# Substitutions in an antibody Fv against a single-stranded DNA-binding protein

The target is the single-stranded DNA-binding protein of a Leptospiraceae bacterium.

Target sequence: MNKVMINGRLIREPETQEMDNGNFRCVVFIANDVYQGQNKETGFYRVTAWGKVGRVVAEHCRTGTEIFVTGRLEYRAYEGRDGSTVHDVGIVMEQFDFGARSSP

Starting Fv, numbered sequentially along each chain: VH: QVQLVQSGAEVKKPGSSVKVSCKASGGTFRNNNVGWVRQAPGQGLEWMGVIDPKYGATDYPQRFQGRVTITADESTATAYMELRSLRSDDTAVYYCARQFGSDYWDGAFDYWGQGTLVTVSS VL: DIQMTQSPSSLSASVGDRVTITCRASDMIFHGVNWYQHKPGEAPKLLIYSPQRRDTGVPSRFSGSGSGTDFTLTINNLQPEDFATYYCQQAMTFTRSFGGGTKVEIK

Here is the predicted structure of the unmutated complex.
């Protein structure tokens, strides 16, 4: 089983790519806060949304929009500067819901 | 050691197209993005676009949208940049570059091709 | 797209000088800035990434700093081989926009 649930707010505008094969990719970065004792720790998570879900995110989400994401972890290896393996883990969105609106 | 070897210099007429190749060796081709950058005489570096070879995802600056196509062939470890409807101000040295690391946190262009001069003249 | 505004566009300096080049992003990029050196007839060379990490073989007289939207490249004790054009690049997005460049010339 590979499932992730996370909420957070977009820290910048969604980034989108259209491909010649008709597929669509939307990438967002969300800030998630976790309390560890008396301290707040903010994590930044890359979330990728494909196809129709990606188009909806790109159309309706902006910097500061809070979203609740259900998805899976995606592992990707990159070659580093020295020939080592850079291990990268991101989230692939399967579903999302809006959080509370930030306006009055 | 990663090496990027580009195709040779070209002389083109206005209105034609050019396709520059960039062959990679010494690394894992599909694991690293390839970017394209040009420099016209007396100008700065100009980013032209990028490809993520794993997914075939591409992106381009708006001013090149519709005129440039970047592709990759994993079987030959070669990226291509095609620029169409050439104008005299497209005369430049064109570079490919490998991006190490992740797209979004620590990545940079660590290995560059030798450059390909494209001259557009009547 | 994120625009990178680099200043100055050119400067004149002498061997031994300290020079400072700045770069400002049009949006938050945290620490995702790289710096390149470019000399005529050569491919660009990576100097600094993220935004203070020197690439292998880069002398310690080069340093990078900044966060958020404002970034600086500093060259201490300028050497003859450092006369070149320097570019910042944002590296926070799939796109990789460059600053306009700073030409460092010998006085």
């Amino acid at each position: 089983m590979n499932k992730v649930m996370i909420n957070g707010r977009l820290i910048r505008e969604p980034e989108t790519q259209e491909m010649d094969n008709g597929n669509f990719r939307c990438v967002v970065f969300i800030a998630n806060d976790v309390y560890q004792g008396q301290n707040k720790e903010t994590g930044f998570y890359r979330v990728t949304a494909w196809g129709k879900v990606g188009r909806v995110v790109a159309e309706h989400c902006r910097t500061g929009t809070e979203i609740f994401v259900t998805g899976r972890l995606e592992y990707r290896a990159y070659e580093g500067r020295d020939g080592s393996t850079v291990h990268d883990v991101g989230i692939v969105m399967e579903q999302f819901d809006f959080g509370a609106r930030s306006s009055p | 050691q990663v090496q990027l070897v580009q195709s040779g210099a070209e002389v083109k007429k206005p209105g034609s197209s050019v396709k520059v190749s960039c062959k990679a060796s010494g690394g894992t081709f599909r694991n690293n993005n390839v970017g394209w950058v040009r420099q016209a005489p007396g100008q700065g570096l100009e980013w032209m676009g990028v490809i993520d070879p794993k997914y075939g995802a591409t992106d381009y600056p708006q001013r090149f949208q519709g005129r440039v196509t970047i592709t990759a062939d994993e079987s030959t470890a070669t990226a291509y940049m095609e620029l169409r409807s050439l104008r005299s101000d497209d005369t430049a040295v064109y570079y490919c570059a490998r991006q190490f690391g992740s797209d979004y946190w620590d990545g940079a262009f660590d290995y560059w091709g030798q450059g390909t001069l494209v001259t557009v003249s009547s | 797209d994120i625009q990178m505004t680099q200043s100055p566009s050119s400067l004149s300096a002498s061997v031994g000088d300290r020079v400072t080049i700045t770069c400002r992003a049009s949006d938050m990029i945290f620490h995702g800035v790289n710096w390149y050196q470019h000399k005529p007839g050569e491919a660009p060379k990576l100097l600094i990434y993220s935004p203070q990490r020197r690439d292998t073989g880069v002398p310690s007289r080069f340093s990078g700093s900044g966060s958020g939207t404002d970034f600086t490249l500093t060259i201490n004790n300028l050497q003859p081989e450092d006369f070149a054009t320097y570019y910042c690049q944002q590296a926070m997005t799939f796109t990789r926009s460059f600053g306009g460049g700073t030409k460092v010339e010998i006085k």

All structures and outcomes here come from computation, and none has been measured in the laboratory.

Candidate 1. On this prediction, heavy-chain T28N would make binding no different. This CDR-H1 residue hydrogen-bonds to target E79 through its backbone, and asparagine keeps that bond. A main-chain contact can survive a change of side chain, which probably explains the tolerance. The starting design remains the best design so far.

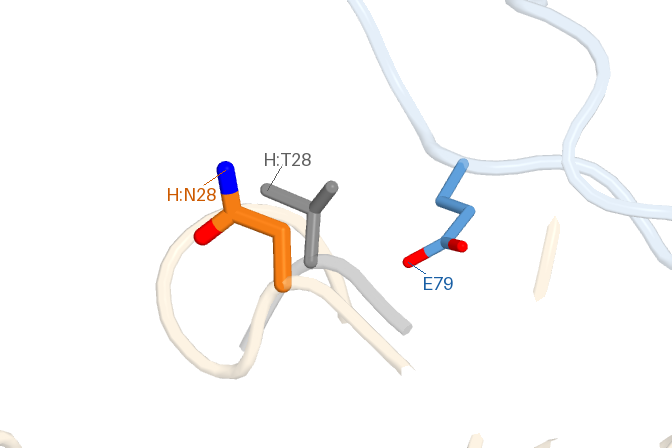
Heavy-chain T28N beside target E79, with the old side chain in gray, the new one in orange and target residues in blue. Here and below, any dashes link polar atoms that lie close in one sampled model; the description keeps to bonds found in a majority of the models.

Candidate 2. Relative to the best design so far, heavy-chain Y104H is predicted to make the Fv a poorer binder. The CDR-H3 tyrosine hydrogen-bonds to target E15 and lies against target V27, F29 and R46. Histidine cannot be placed reliably, but its shorter reach may leave it unable to span that surface. Tyrosine stays.

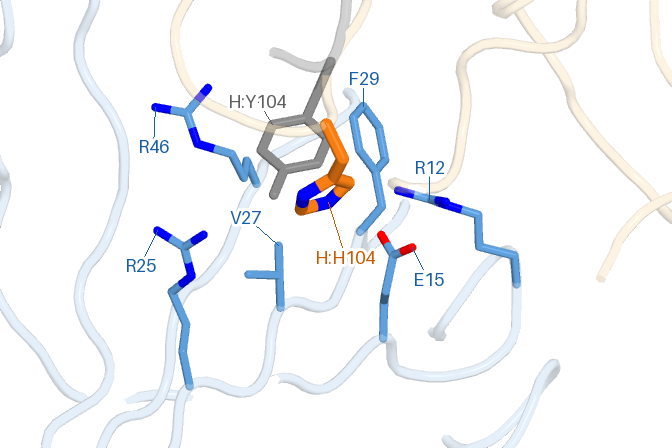
Heavy-chain Y104H with target E15, V27, F29 and R46 among the surrounding residues.

Candidate 3. The computed consequence of light-chain M92W is preserved binding. In CDR-L3, methionine rests against target R12 and F29 while its backbone hydrogen-bonds to that arginine. Tryptophan could supply both a hydrophobic surface and the same backbone bond, although its position is uncertain. The substitution is not carried forward.

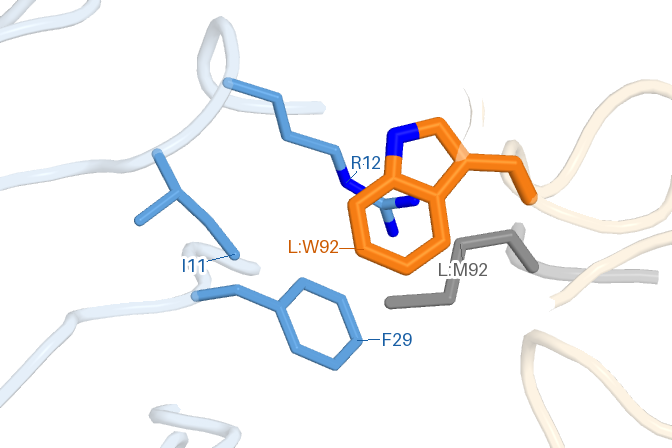
Light-chain M92W near target I11, R12 and F29.

Candidate 4. The heavy-chain S102L variant is expected to bind on par with the best design so far. This CDR-H3 serine only grazes target R46, Y78 and D88. Leucine has no dependable modelled position, and such largely polar neighbours may offer little reward for an added hydrocarbon group. Serine is retained.

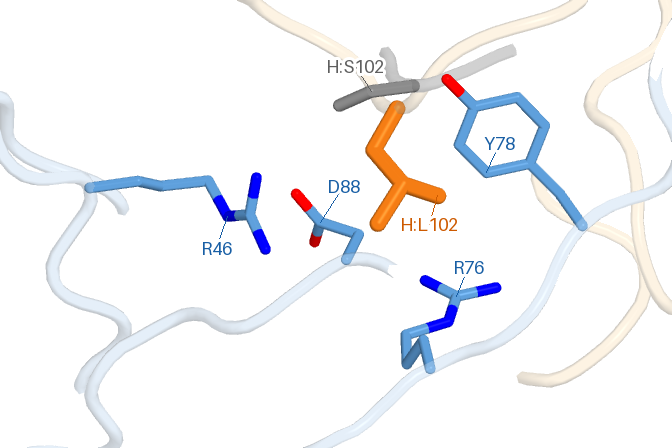
Heavy-chain S102L among target R46, R76, Y78 and D88.

Candidate 5. As modelled, heavy-chain D103E would leave binding about the same. The CDR-H3 aspartate makes only marginal contact with target Y78, whereas glutamate, one methylene longer, forms a salt bridge with target R25. Heavy-chain R30 also gains a backbone hydrogen bond to target R76. The new bonds may do little more than repay the cost of removing water from polar groups, and the substitution is set aside.

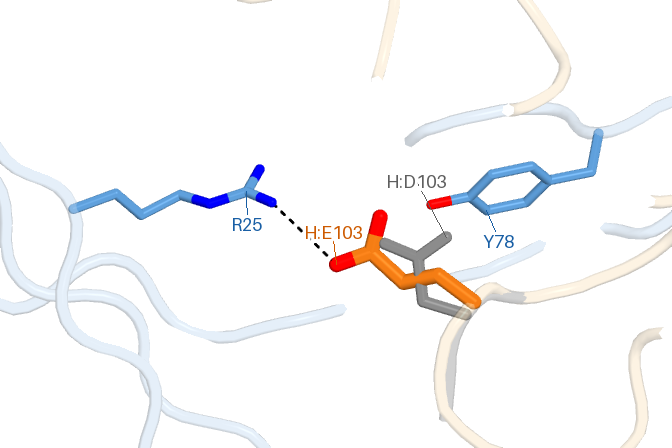
Heavy-chain D103E with target R25 and Y78.

Candidate 6. Compared with the best design so far, heavy-chain T28S + G101Y gives a poorer predicted binder. Beforehand, heavy-chain T28 bonds to target E79 through its backbone, and G101 in CDR-H3 brushes target Y78, E79 and V86. Neither replacement can be located with confidence. Tyrosine might alter a loop shape that glycine permits, but its effect cannot be separated from that of the serine. Both are dropped.

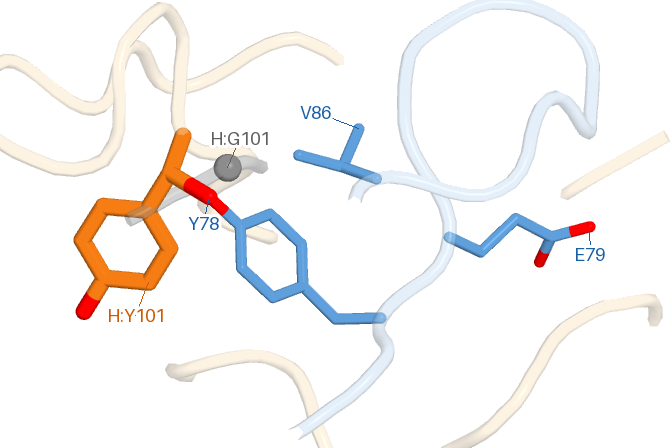
Heavy-chain G101Y near target Y78, E79 and V86.

Candidate 7. The predicted consequence of heavy-chain R30Y is essentially unchanged binding. The CDR-H1 arginine has no consistent partner on the target, and tyrosine only just reaches target R76. Trading a positive charge for an aromatic ring seems to matter little at this edge of the interface, and arginine stays.

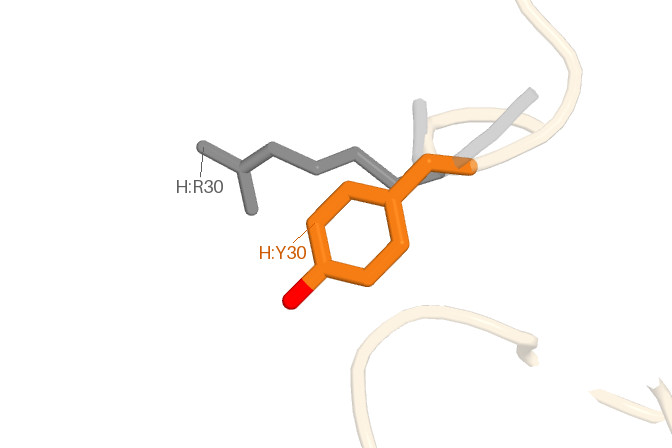
Heavy-chain R30Y, with no target residue close enough to be drawn.

Candidate 8. The heavy-chain G101F + Y104R variant is expected to match the best design so far in binding. It replaces the glycine near target Y78, E79 and V86, along with the tyrosine that engages target E15, V27, F29 and R46. The new arrangement is too uncertain for contacts to explain the result. Arginine could conceivably pair with target E15, or one substitution could offset the other. Neither original residue appears strictly required, but the pair is not adopted.

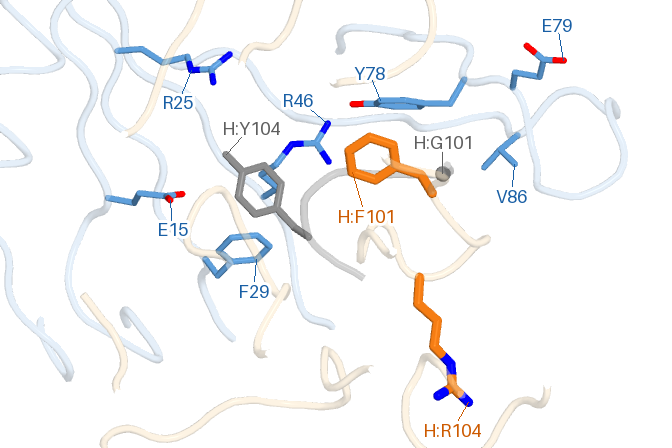
Heavy-chain G101F + Y104R laid onto the earlier design's pose, near target residues including E15, F29, R46, Y78 and E79.

Candidate 9. On this prediction, light-chain D55A would weaken binding. The CDR-L2 aspartate sits against target R81 and forms a salt bridge with it. Where alanine would lie is unclear, but a methyl group offers neither a negative charge nor much contact surface, so it plausibly leaves the arginine with less support. Aspartate is kept.

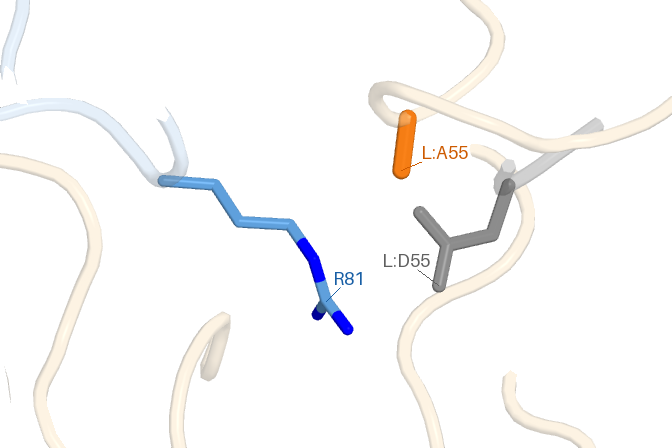
Light-chain D55A beside target R81.

Candidate 10. Relative to the best design so far, heavy-chain T58I + Y111S is computed to make the Fv a poorer binder. The CDR-H2 threonine lightly contacts target Q17 and E18, and the CDR-H3 tyrosine lightly contacts target R81. These faint contacts do not account for the loss, and the new residues cannot be placed reliably. Either substitution could be responsible, and neither is retained.

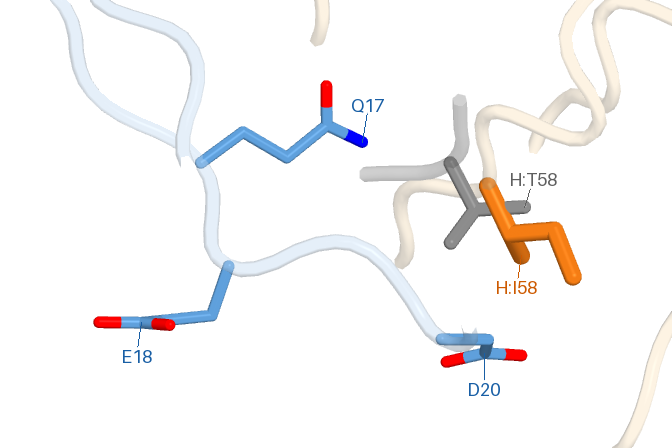
Heavy-chain T58I near target Q17, E18 and D20.

Candidate 11. The modelled consequence of light-chain T93G is strengthened binding. Threonine at this CDR-L3 position skims target R12 and E15, and glycine keeps those light contacts while also approaching target F29. No new bond appears. Removing a branched side chain may instead let the loop settle more comfortably between flanking residues whose backbones bond to the target. This candidate becomes the best design so far.

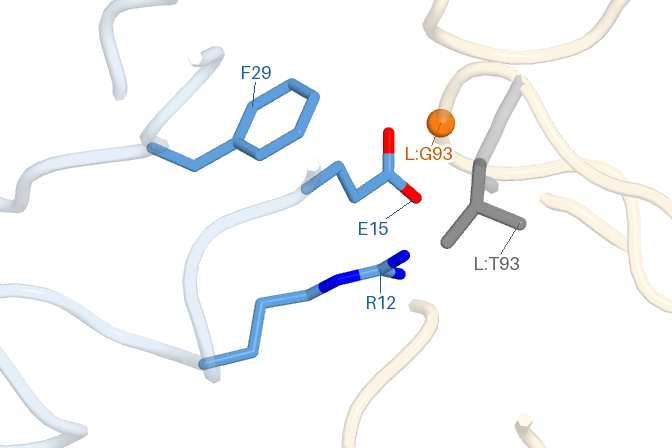
Light-chain T93G with target R12, E15 and F29.

Candidate 12. The light-chain G93M variant is expected to bind more weakly than the best design so far. It puts a long side chain where glycine lies close to target R12, E15 and F29. Although the methionine's position is unresolved, glycine has now outperformed two larger residues, suggesting a need for either space or backbone freedom. Glycine stays.

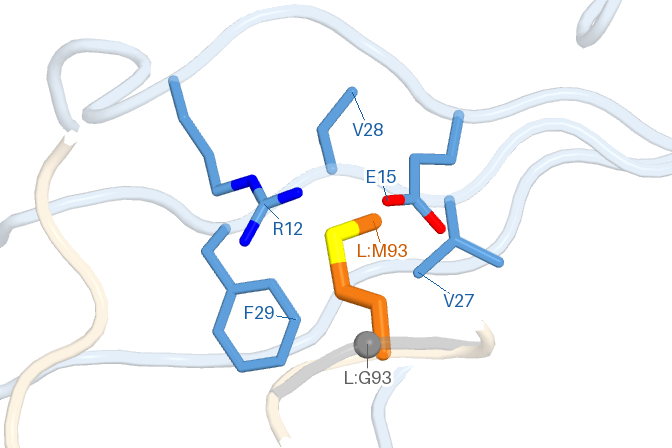
Light-chain G93M among target R12, E15, V27, V28 and F29.

Candidate 13. By this prediction, light-chain D55Y would make no appreciable difference to binding. The salt bridge to target R81 gives way to a glancing tyrosine contact, and heavy-chain D110 loses its packing and backbone hydrogen bond with the same arginine. The contacts do not explain why these losses are tolerated. Since tyrosine is accepted where alanine was not, albeit in a slightly different background, charge alone seems an incomplete account of this position. Aspartate is retained.

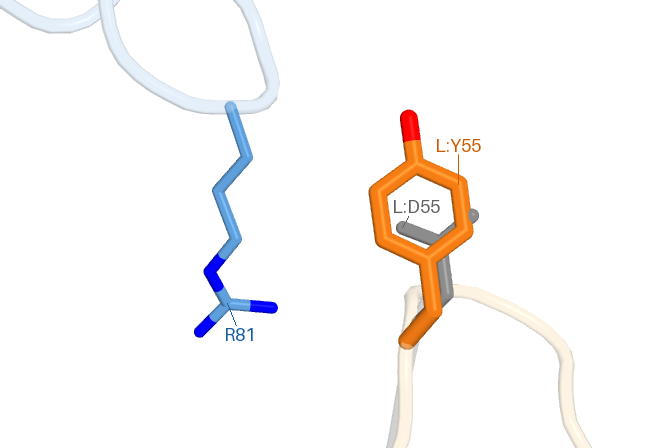
Light-chain D55Y beside target R81.

Candidate 14. Against the best design so far, heavy-chain A57L is predicted to make the Fv a far better binder. The CDR-H2 alanine rests on target M19, whereas leucine lies at the fringe of target R25 and R76. Nearby, heavy-chain Y55 gains packing against target R76, heavy-chain D52 hydrogen-bonds to target Y78, and heavy-chain N31 pairs backbone to backbone with target E79. Heavy-chain K54 also escapes the nearby positive charge of target R76. In exchange, heavy-chain D110 loses its backbone bond to target R81, and light-chain M92 its packing with target R12. The benefit probably comes from this wider resettling of the interface, since leucine itself touches little. The substitution is carried forward.

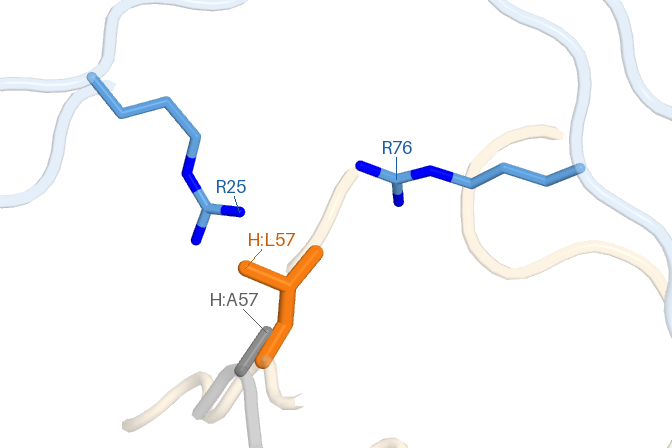
Heavy-chain A57L near target R25 and R76, with the old binder laid onto the new pose.

Candidate 15. The computed consequence of heavy-chain Y111R is weakened binding. Tyrosine makes slight contact with target R81, while arginine finds no steady partner. Heavy-chain Y104 gains packing with target F29, but the main-chain bond between heavy-chain G101 and target E79 disappears. An added positive charge near target R81, or the loss of a ring that supports CDR-H3, could explain the result. The latter would also fit candidate 10. Tyrosine stays.

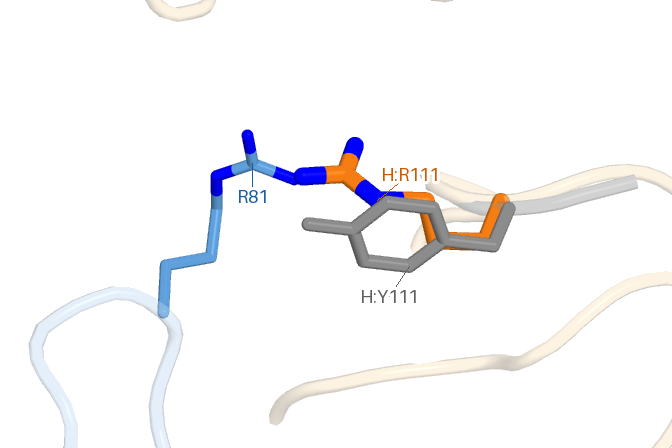
Heavy-chain Y111R with target R81.

Candidate 16. The variant with heavy-chain D103N + light-chain T95L is expected to bind more strongly than the best design so far. Asparagine keeps the aspartate's packing against target Y78 and adds a hydrogen bond to it. In CDR-L3, leucine preserves the backbone bond to target E15 but replaces threonine's side-chain hydrogen bond with packing. Elsewhere, heavy-chain Q65 gains a hydrogen bond to target D20 and light-chain I2 meets target R12, while heavy-chain N32 and Y104 lose hydrogen bonds to target E79 and R25, respectively. An amide can both donate and accept hydrogen bonds, and leucine can cover glutamate's methylene groups, so either substitution might help. They are carried forward together.

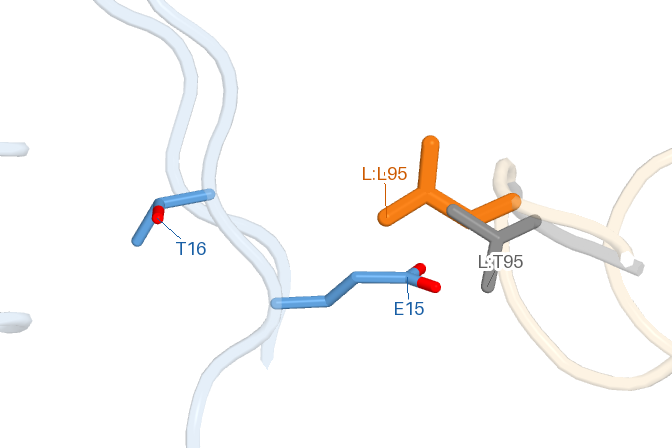
Light-chain T95L beside target E15 and T16.

Candidate 17. On this prediction, heavy-chain N31L would make binding far weaker. The CDR-H1 asparagine sits lightly against target Y78 and E79, whereas leucine presses on the glutamate. Heavy-chain Y55 and G101 lose their hydrogen bonds to the backbone of target A77 and E79, respectively. There are apparent gains: heavy-chain T28 and N32 bond to target E79, heavy-chain D52 forms a salt bridge with target R76, and heavy-chain R98 moves clear of target R81. These do not compensate, perhaps because leucine shifts the loops out of a better fit along the target strand. Asparagine is kept.

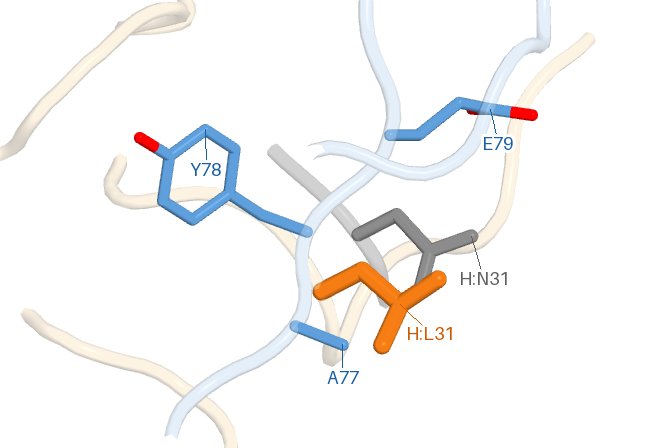
Heavy-chain N31L alongside target A77, Y78 and E79.

Candidate 18. Relative to the best design so far, heavy-chain T58A gives an equivalent predicted binder. Threonine is only loosely in contact with target Q17, M19 and R25, while alanine forms a backbone hydrogen bond to the glutamine. Heavy-chain N32, D52 and Y104 gain polar contacts with target E79, R76 and R25, respectively. As in candidate 5, added bonds bring no clear advantage. The threonine side chain appears dispensable, but the substitution is not adopted.

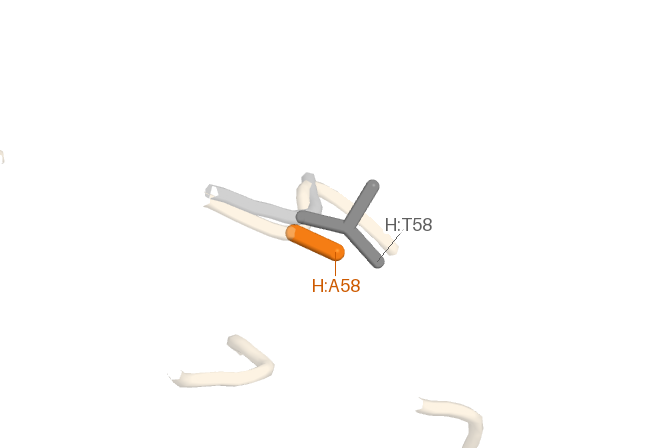
Heavy-chain T58A, with no target residue near enough to be shown.

The best design overall is candidate 16, which carries heavy-chain A57L + D103N and light-chain T93G + T95L. It is predicted to bind far better than the starting Fv, and its interface is modelled with confidence.

Final sequence: VH: QVQLVQSGAEVKKPGSSVKVSCKASGGTFRNNNVGWVRQAPGQGLEWMGVIDPKYGLTDYPQRFQGRVTITADESTATAYMELRSLRSDDTAVYYCARQFGSNYWDGAFDYWGQGTLVTVSS VL: DIQMTQSPSSLSASVGDRVTITCRASDMIFHGVNWYQHKPGEAPKLLIYSPQRRDTGVPSRFSGSGSGTDFTLTINNLQPEDFATYYCQQAMGFLRSFGGGTKVEIK

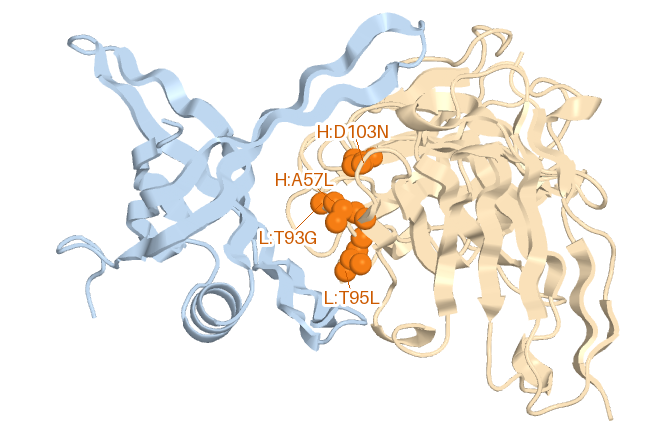
The whole final complex, with the target in pale blue, the binder in pale orange and the side chains that differ from the start as orange spheres.

The predictions favor a binder that engages two regions of this target. Along target R76 to R81, they favor aromatic surfaces combined with polar partners. Heavy-chain Y55 lies against target R76 and Y78, and heavy-chain D52 and N103 hydrogen-bond to that target tyrosine. Target E79 takes a salt bridge from heavy-chain R98 and a backbone bond from heavy-chain G101. Target R81 is surrounded by the acids of heavy-chain D110 and light-chain D55, and by the aromatic side chains of heavy-chain F100 and Y111 and light-chain Y49.

Across the second region, the favored design combines hydrophobic side chains with backbone hydrogen bonds. Heavy-chain W105 and light-chain F30 and M92 cover target I11, F29 and F44, with heavy-chain Y104 against target R46. Light-chain F94 and L95 hold target E15 through both packing and backbone bonds.

The predictions also reward residues that touch the target only lightly but may set the fit: leucine at heavy-chain 57 and glycine at light-chain 93. Asparagine at heavy-chain 103 and leucine at light-chain 95 are supported as a pair. The substitution most strongly disfavored is heavy-chain N31L. Others to avoid are heavy-chain Y104H and Y111R, light-chain D55A and G93M, and the heavy-chain pairs T28S + G101Y and T58I + Y111S.